# Reading a nanobody interface with YabP

The surface this nanobody covers on YabP, a sporulation protein from Bacillota, combines two strand segments with a helix and loop near the C-terminus. It offers both backbone groups and nonpolar side chains.

Target sequence: MEEKHINMNHRLVINDRERVSITGVSDVISFDTDIVMVETEMGTLTIKGAELHVNRLNLEKEELELDGQIESLEYNDGARYGSKGSFMSKLFG

Starting nanobody: QLQLVESGGGLVQAGGSMRLSCAASRNIGFYLAGWHRQAPGKQRELVAKIIVTDASYADSVKGRFTISRDNTKNTVYLQMNSLKVEDTAVYYCAAVETGTGATYWGQGTQVTVSS

Here is the predicted structure of the unmutated complex.
């Protein structure tokens, strides 16, 4: 059995349909109690639900944690690219 | 509408410390919050920003300034240490609603660093 060095660009873990841990998050698009949208290298990830609460975000490590009542998760291939035109940068100019 | 009120500014000697507060009139936990400053004769510049627990800083203040927030008090803080005369400016609190981009500004608080 090989020792595990996991090279994770993007990983999504859902526990009990209530807690979500995400790696490979390059930017935040929208946070709301019903919708959380983030940019990943695998596309834009939209998480819909109820009482969603993002409780941890580290963009340097590309990590996000949220909890709530998860209803759906959807990826869309967007025209979004890397951190150089990131949504975060555009929000402050 | 969202109102932002800065406090904590004033006069401080170089090398000193000061903490600015920005009180929001309602919950801004979903917002990108930040501090900008404008020195006399200069353009307004971003100093620090925070969303949830993710904070970042202008190079000129890294290691000296810390942004934080307390969502139970709807307040964003800027702790400024090792202050320099060059930090003299009007400091503005700003908040941006994610998704919509709606942006709200405070009226500013003067920080003056004397040598």
């Amino acid at each position: 059995m090989e020792e595990k060095h996991i090279n994770m660009n993007h990983r999504l873990v859902i526990n009990d349909r209530e807690r979500v841990s995400i790696t490979g998050v390059s930017d935040v698009i929208s946070f709301d109690t019903d919708i959380v949208m983030v940019e990943t290298e695998m596309g834009t990830l939209t998480i819909k639900g109820a009482e969603l609460h993002v409780n941890r975000l580290n963009l340097e490590k590309e990590e996000l944690e949220l909890d709530g009542q998860i209803e759906s998760l959807e990826y869309n291939d967007g025209a979004r690219y890397g951190s150089k035109g990131s949504f975060m940068s555009k929000l402050f100019g | 509408q969202l109102q932002l009120v800065e406090s904590g500014g004033g006069l401080v000697q170089a090398g000193g410390s000061m903490r600015l507060s920005c009180a929001a009139s309602r919950n801004i936990g979903f917002y990108l919050a930040g501090w900008h400053r404008q020195a006399p004769g200069k353009q307004r510049e971003l100093v620090a920003k925070i969303i949830v627990t993710d904070a970042s800083y202008a190079d000129s203040v890294k290691g000296r300034f810390t942004i934080s927030r307390d969502n139970t008090k709807n307040t964003v803080y800027l702790q400024m240490n090792s202050l320099k005369v060059e930090d003299t400016a009007v400091y503005y609190c700003a908040a941006v609603e994610t998704g919509t981009g709606a942006t709200y500004w405070g009226q500013g608080t003067q920080v003056t660093v004397s040598s």

All structures and effects described here are computed predictions, untested by experiment. Numbering runs sequentially along each chain, without an antibody scheme. Each trial modifies the incumbent, the best design so far, and is compared with it.

## Trial 1: T98V

What happens when T98V replaces a hydroxyl with a methyl in CDR3?

Prediction: The calculation disfavors it. Binder T98 lies against target S30 and hydrogen-bonds to the backbone of target F31. Valine has a similar shape but cannot make that side-chain bond, a plausible cause, although the variant has no reliable modelled position.

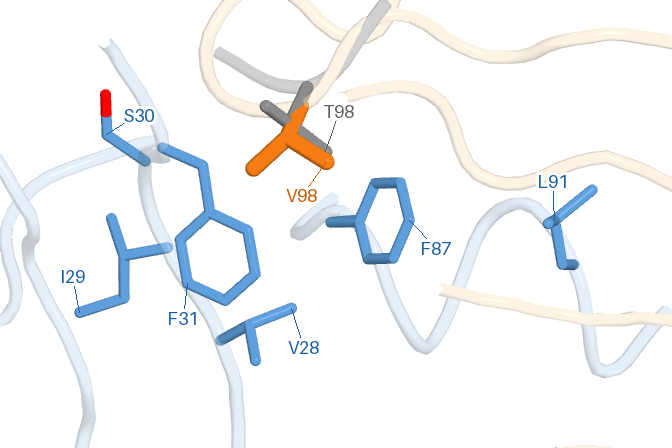
T98V near target I29, S30 and F31, with the old side chain gray, the new one orange and target residues blue. In every panel, a dashed line is a polar contact in that particular model; the text counts only contacts that most of the models share.

## Trial 2: D54S

How does D54S, a shorter, neutral side chain in CDR2, fare?

Prediction: Computed affinity decreases sharply. Binder D54 rests along target L57, N58 and L59, pairing backbones with L57 and hydrogen-bonding to the backbone of L59. The variant's placement is uncertain, but serine may be unable to replace the carboxylate in that last bond.

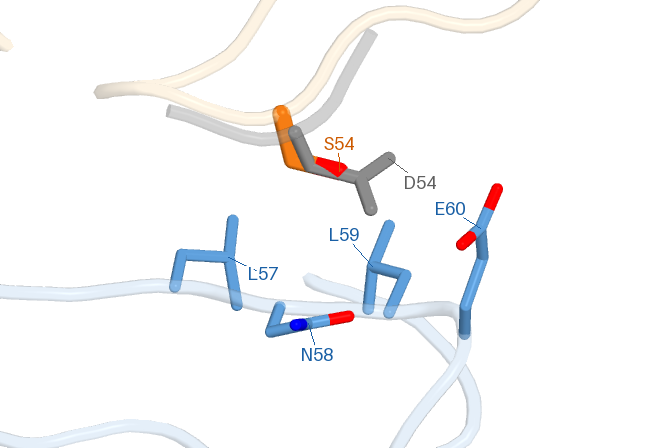
D54S beside target L57, N58, L59 and E60.

## Trial 3: T53W

What does T53W do by bringing an indole ring into CDR2?

Prediction: It causes a large predicted loss. Binder T53 hydrogen-bonds to the backbone of target L57. Tryptophan removes the hydroxyl and may crowd the strand, though its own contacts cannot be assigned.

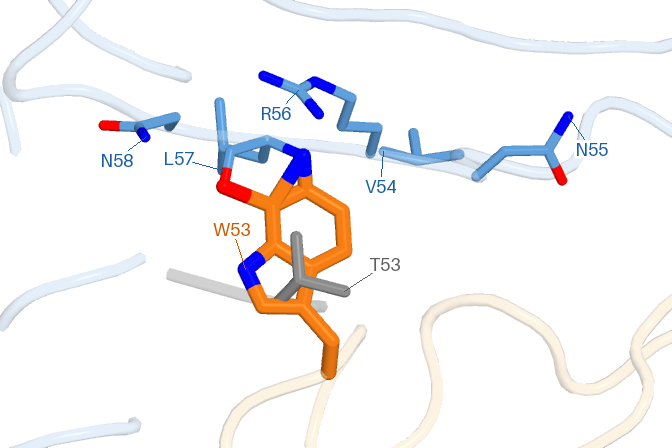
T53W beside the target stretch from V54 to N58.

## Trial 4: D54S+T98F

What follows when D54S is paired with the aromatic change T98F?

Prediction: The pair is strongly disfavored by the calculation. Both original side chains bond to target backbone, and no dependable arrangement emerges without them. D54S alone already carries a large penalty, so the share due to phenylalanine is unknown.

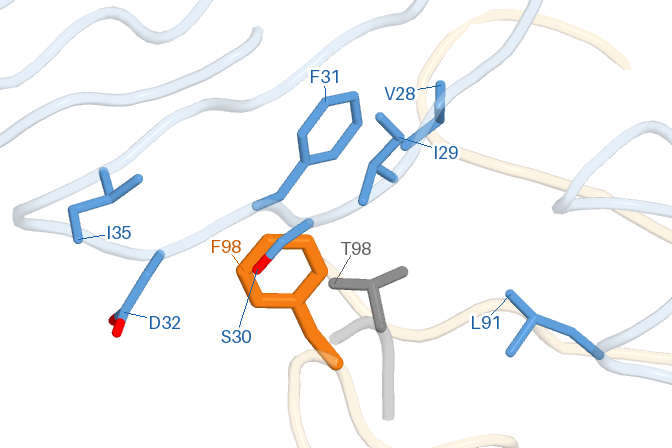
T98F, with the variant overlaid on the earlier design's pose, near target S30, F31 and D32.

## Trial 5: E97R

How does the interface respond to E97R, a charge reversal in CDR3?

Prediction: Modelled affinity increases, and this variant becomes the incumbent. Binder E97 has no lasting target contact, whereas R97 forms a salt bridge with target D32. Elsewhere, binder I51 loses contact with target V28. The benefit could come from the new pairing or simply from removing a negative charge near an aspartate.

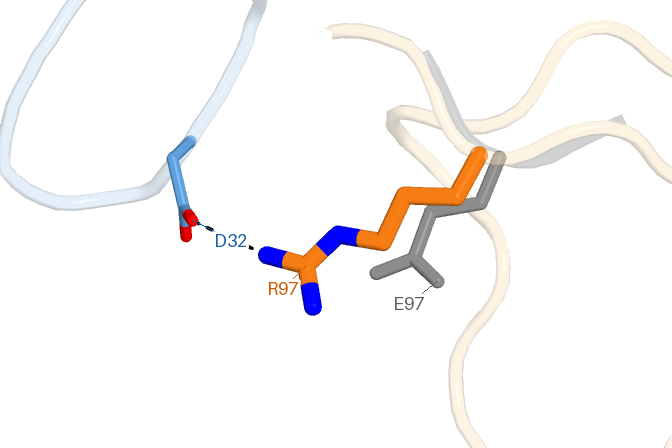
E97R beside target D32.

## Trial 6: G34V

What comes of G34V, which adds a branched side chain to CDR1?

Prediction: The result is a predicted loss. Binder G34 only grazes target F92. Valine packs against that ring, but binder framework L46 and CDR3 A94 lose touch with it. The added bulk probably keeps the ring from settling into its pocket.

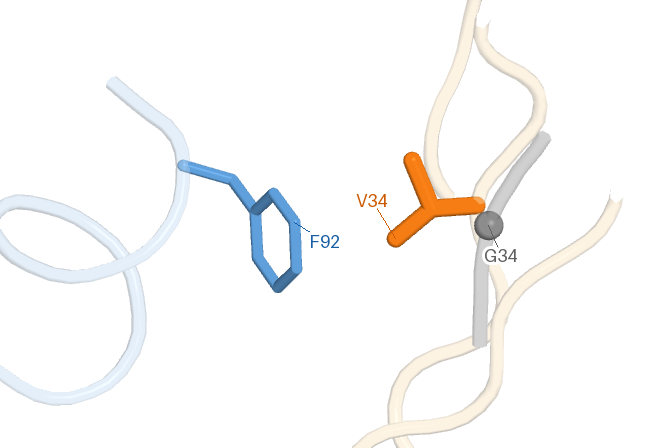
G34V beside target F92.

## Trial 7: D54T+G99W

How do D54T in CDR2 and G99W in CDR3 perform together?

Prediction: Expected affinity falls steeply. The carboxylate that bonds to the backbone of target L59 disappears, and a bulky residue replaces binder G99, whose backbone pairs with that of target I29. Either could matter, and the model is too uncertain to separate them.

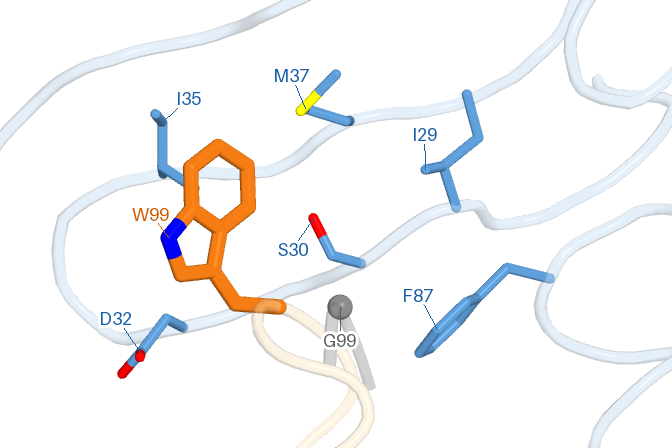
G99W near target I29, S30, D32 and F87.

## Trial 8: R97H

What is the effect of R97H, which substitutes a shorter, mostly neutral side chain?

Prediction: Computed affinity is essentially unchanged, and the incumbent keeps R97. The salt bridge to target D32 disappears, as does the bond between binder G99 and target I29. Meanwhile, binder I51 reaches target F87, and binder T98 trades packing on target S30 for backbone hydrogen bonds with target S30 and F31. These may compensate, or being rid of glutamate at position 97 may matter more than the bridge.

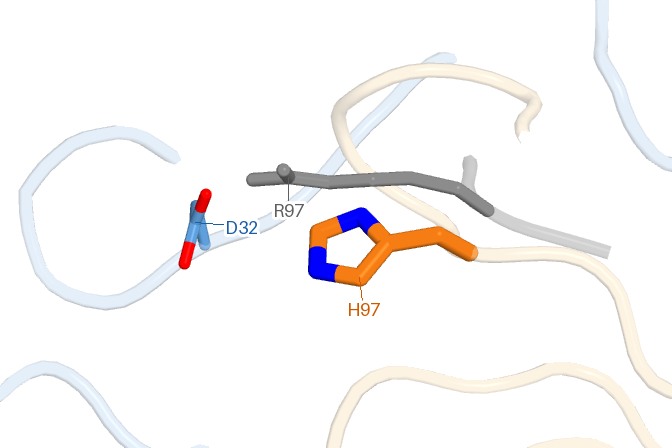
R97H beside target D32.

## Trial 9: T98S

Where does T98S rank, keeping the hydroxyl but dropping the methyl?

Prediction: It brings a large predicted loss. In the incumbent, T98 touches target S30 and F87 and bonds to the backbone of target F31. Serine's contacts remain unresolved. Taken with T98V, this suggests that threonine supplies both a hydroxyl for bonding and a branch for packing or loop shape.

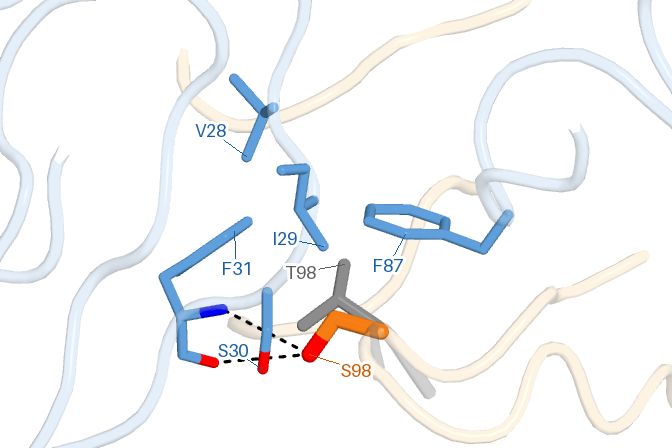
T98S near target S30, F31 and F87.

## Trial 10: D54E+T100N

What results from lengthening the CDR2 acid with D54E while making T100N in CDR3?

Prediction: The calculation heavily disfavors the combination. Glutamate keeps the charge but may overshoot the backbone of target L59, while binder T100 has no persistent contact to lose. Without a trustworthy complex or separate trials, neither change can be singled out.

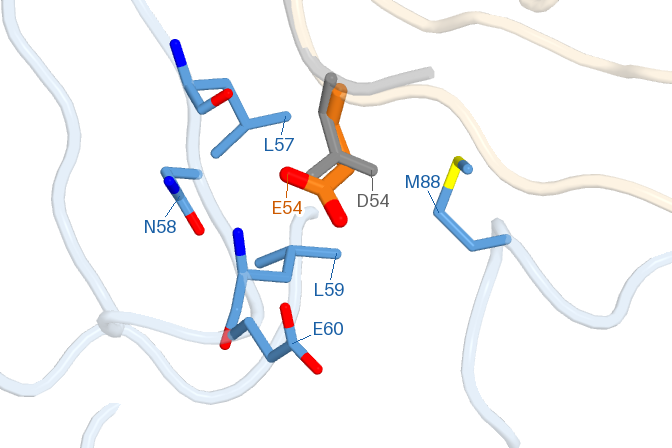
D54E near target L57, N58, L59 and M88.

## Trial 11: D54T

How does D54T behave on its own?

Prediction: Modelled affinity drops greatly, even without G99W. The variant cannot be placed with confidence. Like serine, threonine offers a short, neutral side chain, apparently a poor substitute for aspartate at the backbone of target L59.

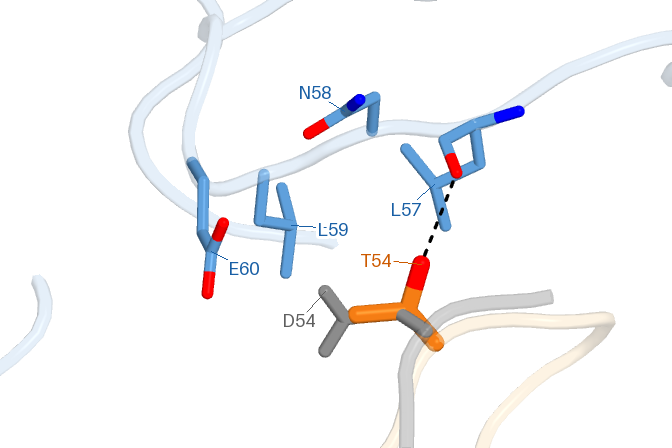
D54T beside target L57, N58, L59 and E60.

## Trial 12: V96Y

What happens when V96Y puts a phenol ring in CDR3?

Prediction: A large predicted loss follows. Binder V96 nestles against target L91 and F92. Tyrosine may be too long or too polar for this hydrophobic cluster, although no clear binding geometry is available to show it.

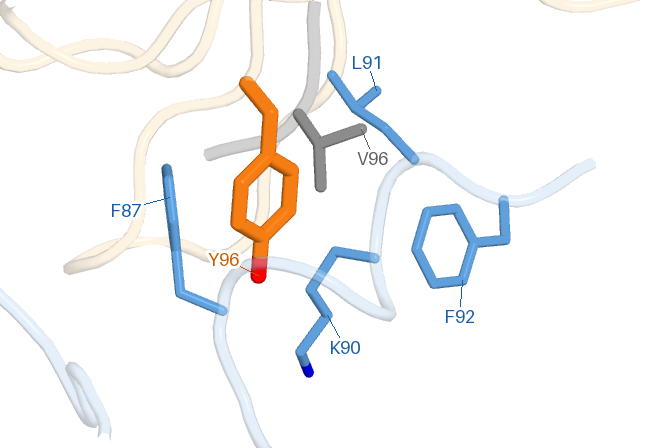
V96Y near target F87, K90, L91 and F92.

## Trial 13: F30W+L32Y

How does enlarging two CDR1 residues through F30W+L32Y turn out?

Prediction: Computed affinity decreases substantially. Binder F30 lies against target F31 and D32, and binder L32 against target M88, L91 and F92. Crowding is a reasonable guess, but the new contacts are undetermined and neither change is tried alone.

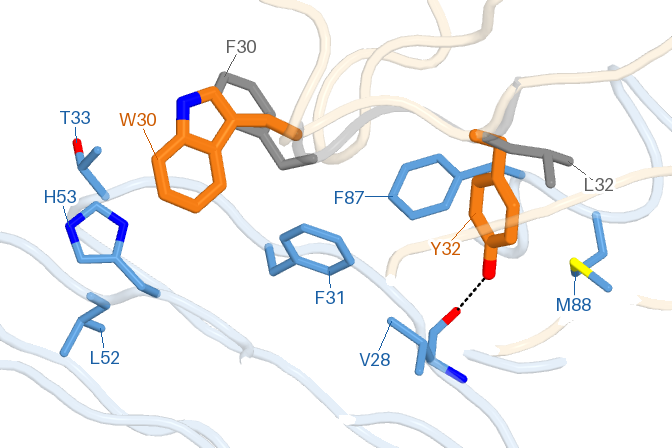
F30W+L32Y near target F31, T33, F87 and M88.

## Trial 14: L32V

What does L32V do by shortening a nonpolar CDR1 side chain?

Prediction: It yields a predicted gain and joins E97R in the incumbent. Where leucine touches target M88, L91 and F92, valine touches target F87 and L91. Binder I51 shifts from target M88 to V28, and binder T98 adds packing on target F31. A smaller hydrophobic residue may let the neighboring loops fit more comfortably.

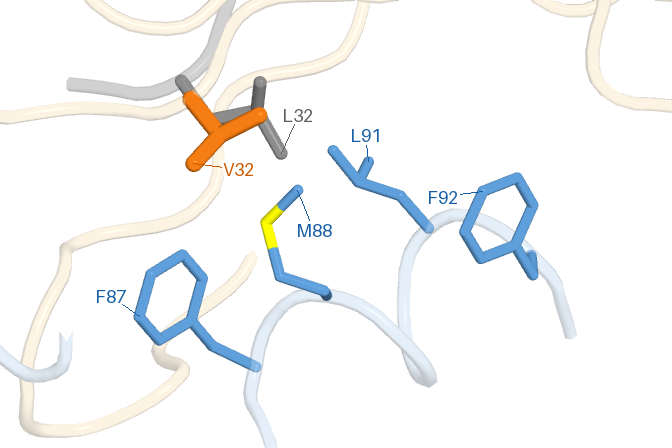
L32V among target F87, M88, L91 and F92.

## Trial 15: A33V+T100E

What is the outcome of A33V in CDR1 combined with T100E in CDR3?

Prediction: The calculation strongly favors the pair, and both changes are carried forward. Direct contacts explain little: neither original residue holds the target steadily, nor does E100, and V33 merely brushes target F92.

Elsewhere, binder K49 gains hydrogen bonds to the backbone of target S89 and L91, and binder I51 returns from target V28 to M88. Binder T98 loses its bond and packing with target F31. The benefit may therefore be an indirect adjustment of the interface, which cannot be credited to either change alone.

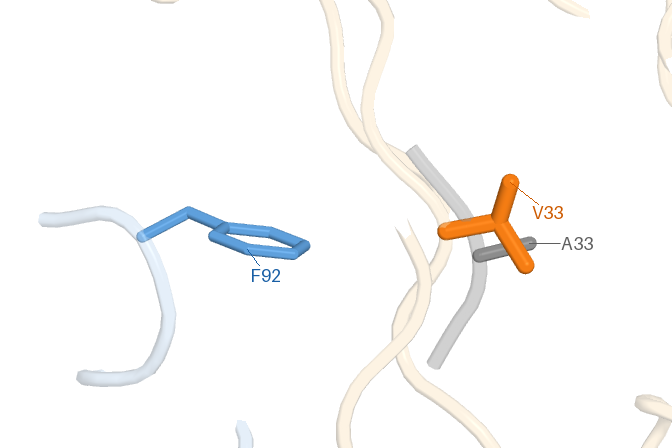
A33V beside target F92.

## Trial 16: F30G+D54G

What follows when F30G+D54G removes a side chain from each of CDR1 and CDR2?

Prediction: Expected affinity decreases sharply, and the incumbent stands. Gone are the ring that covers target F31 and D32 and the carboxylate that bonds to the backbone of target L59. No convincing complex emerges, perhaps because glycine also loosens both loops.

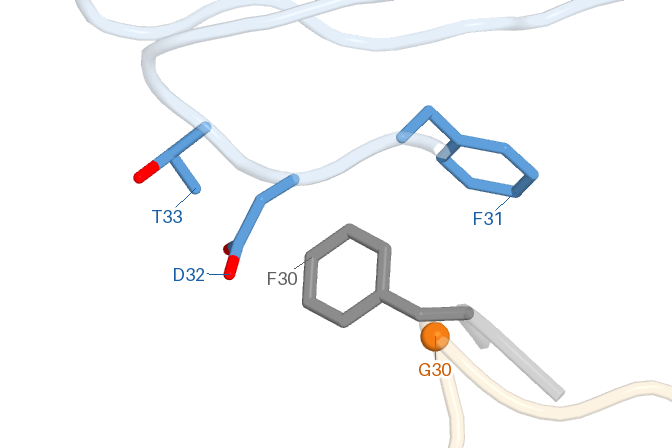
F30G, with the variant overlaid on the earlier design's pose, near target F31, D32 and T33.

## L32V+A33V+E97R+T100E

The best design overall carries these four changes. It shows a large predicted gain over the start, and its interface is modelled with confidence.

Final sequence: QLQLVESGGGLVQAGGSMRLSCAASRNIGFYVVGWHRQAPGKQRELVAKIIVTDASYADSVKGRFTISRDNTKNTVYLQMNSLKVEDTAVYYCAAVRTGEGATYWGQGTQVTVSS

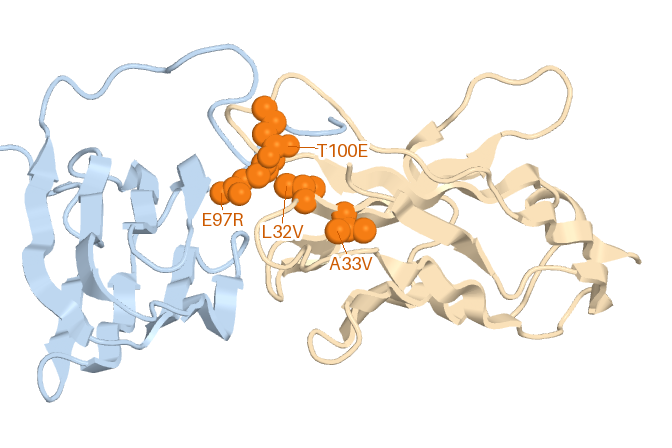
The whole final complex, with the target pale blue, the binder pale orange and side chains that differ from the start as orange spheres.

## What YabP wants from a binder

Along the target's strands, the predictions favor compact polar side chains that bond to backbone. Binder T53 and D54 hold target L57 and L59, with I51 and V52 providing nonpolar packing alongside. Threonine is preferred at binder position 98, where it bonds to the backbone of target I29 in the final model. Nearby, binder F30 covers target F31 and D32. Arginine is favored over glutamate at binder position 97, and histidine does about as well. A salt bridge seems optional, since the final R97 bonds to the backbone of target F31 instead.

Around target M88, L91 and F92, the calculation favors modest hydrophobic residues, binder V32 and V96. Binder G34 appears to leave room for target F92 among binder H36, L46, A94 and T103, while binder K49 bonds to the adjacent target backbone. Binder V33 and E100 are supported only as a pair.

The predictions argue against replacing binder D54 or T98, adding bulk at binder positions 34, 53 or 96, and enlarging binder positions 30 and 32 together.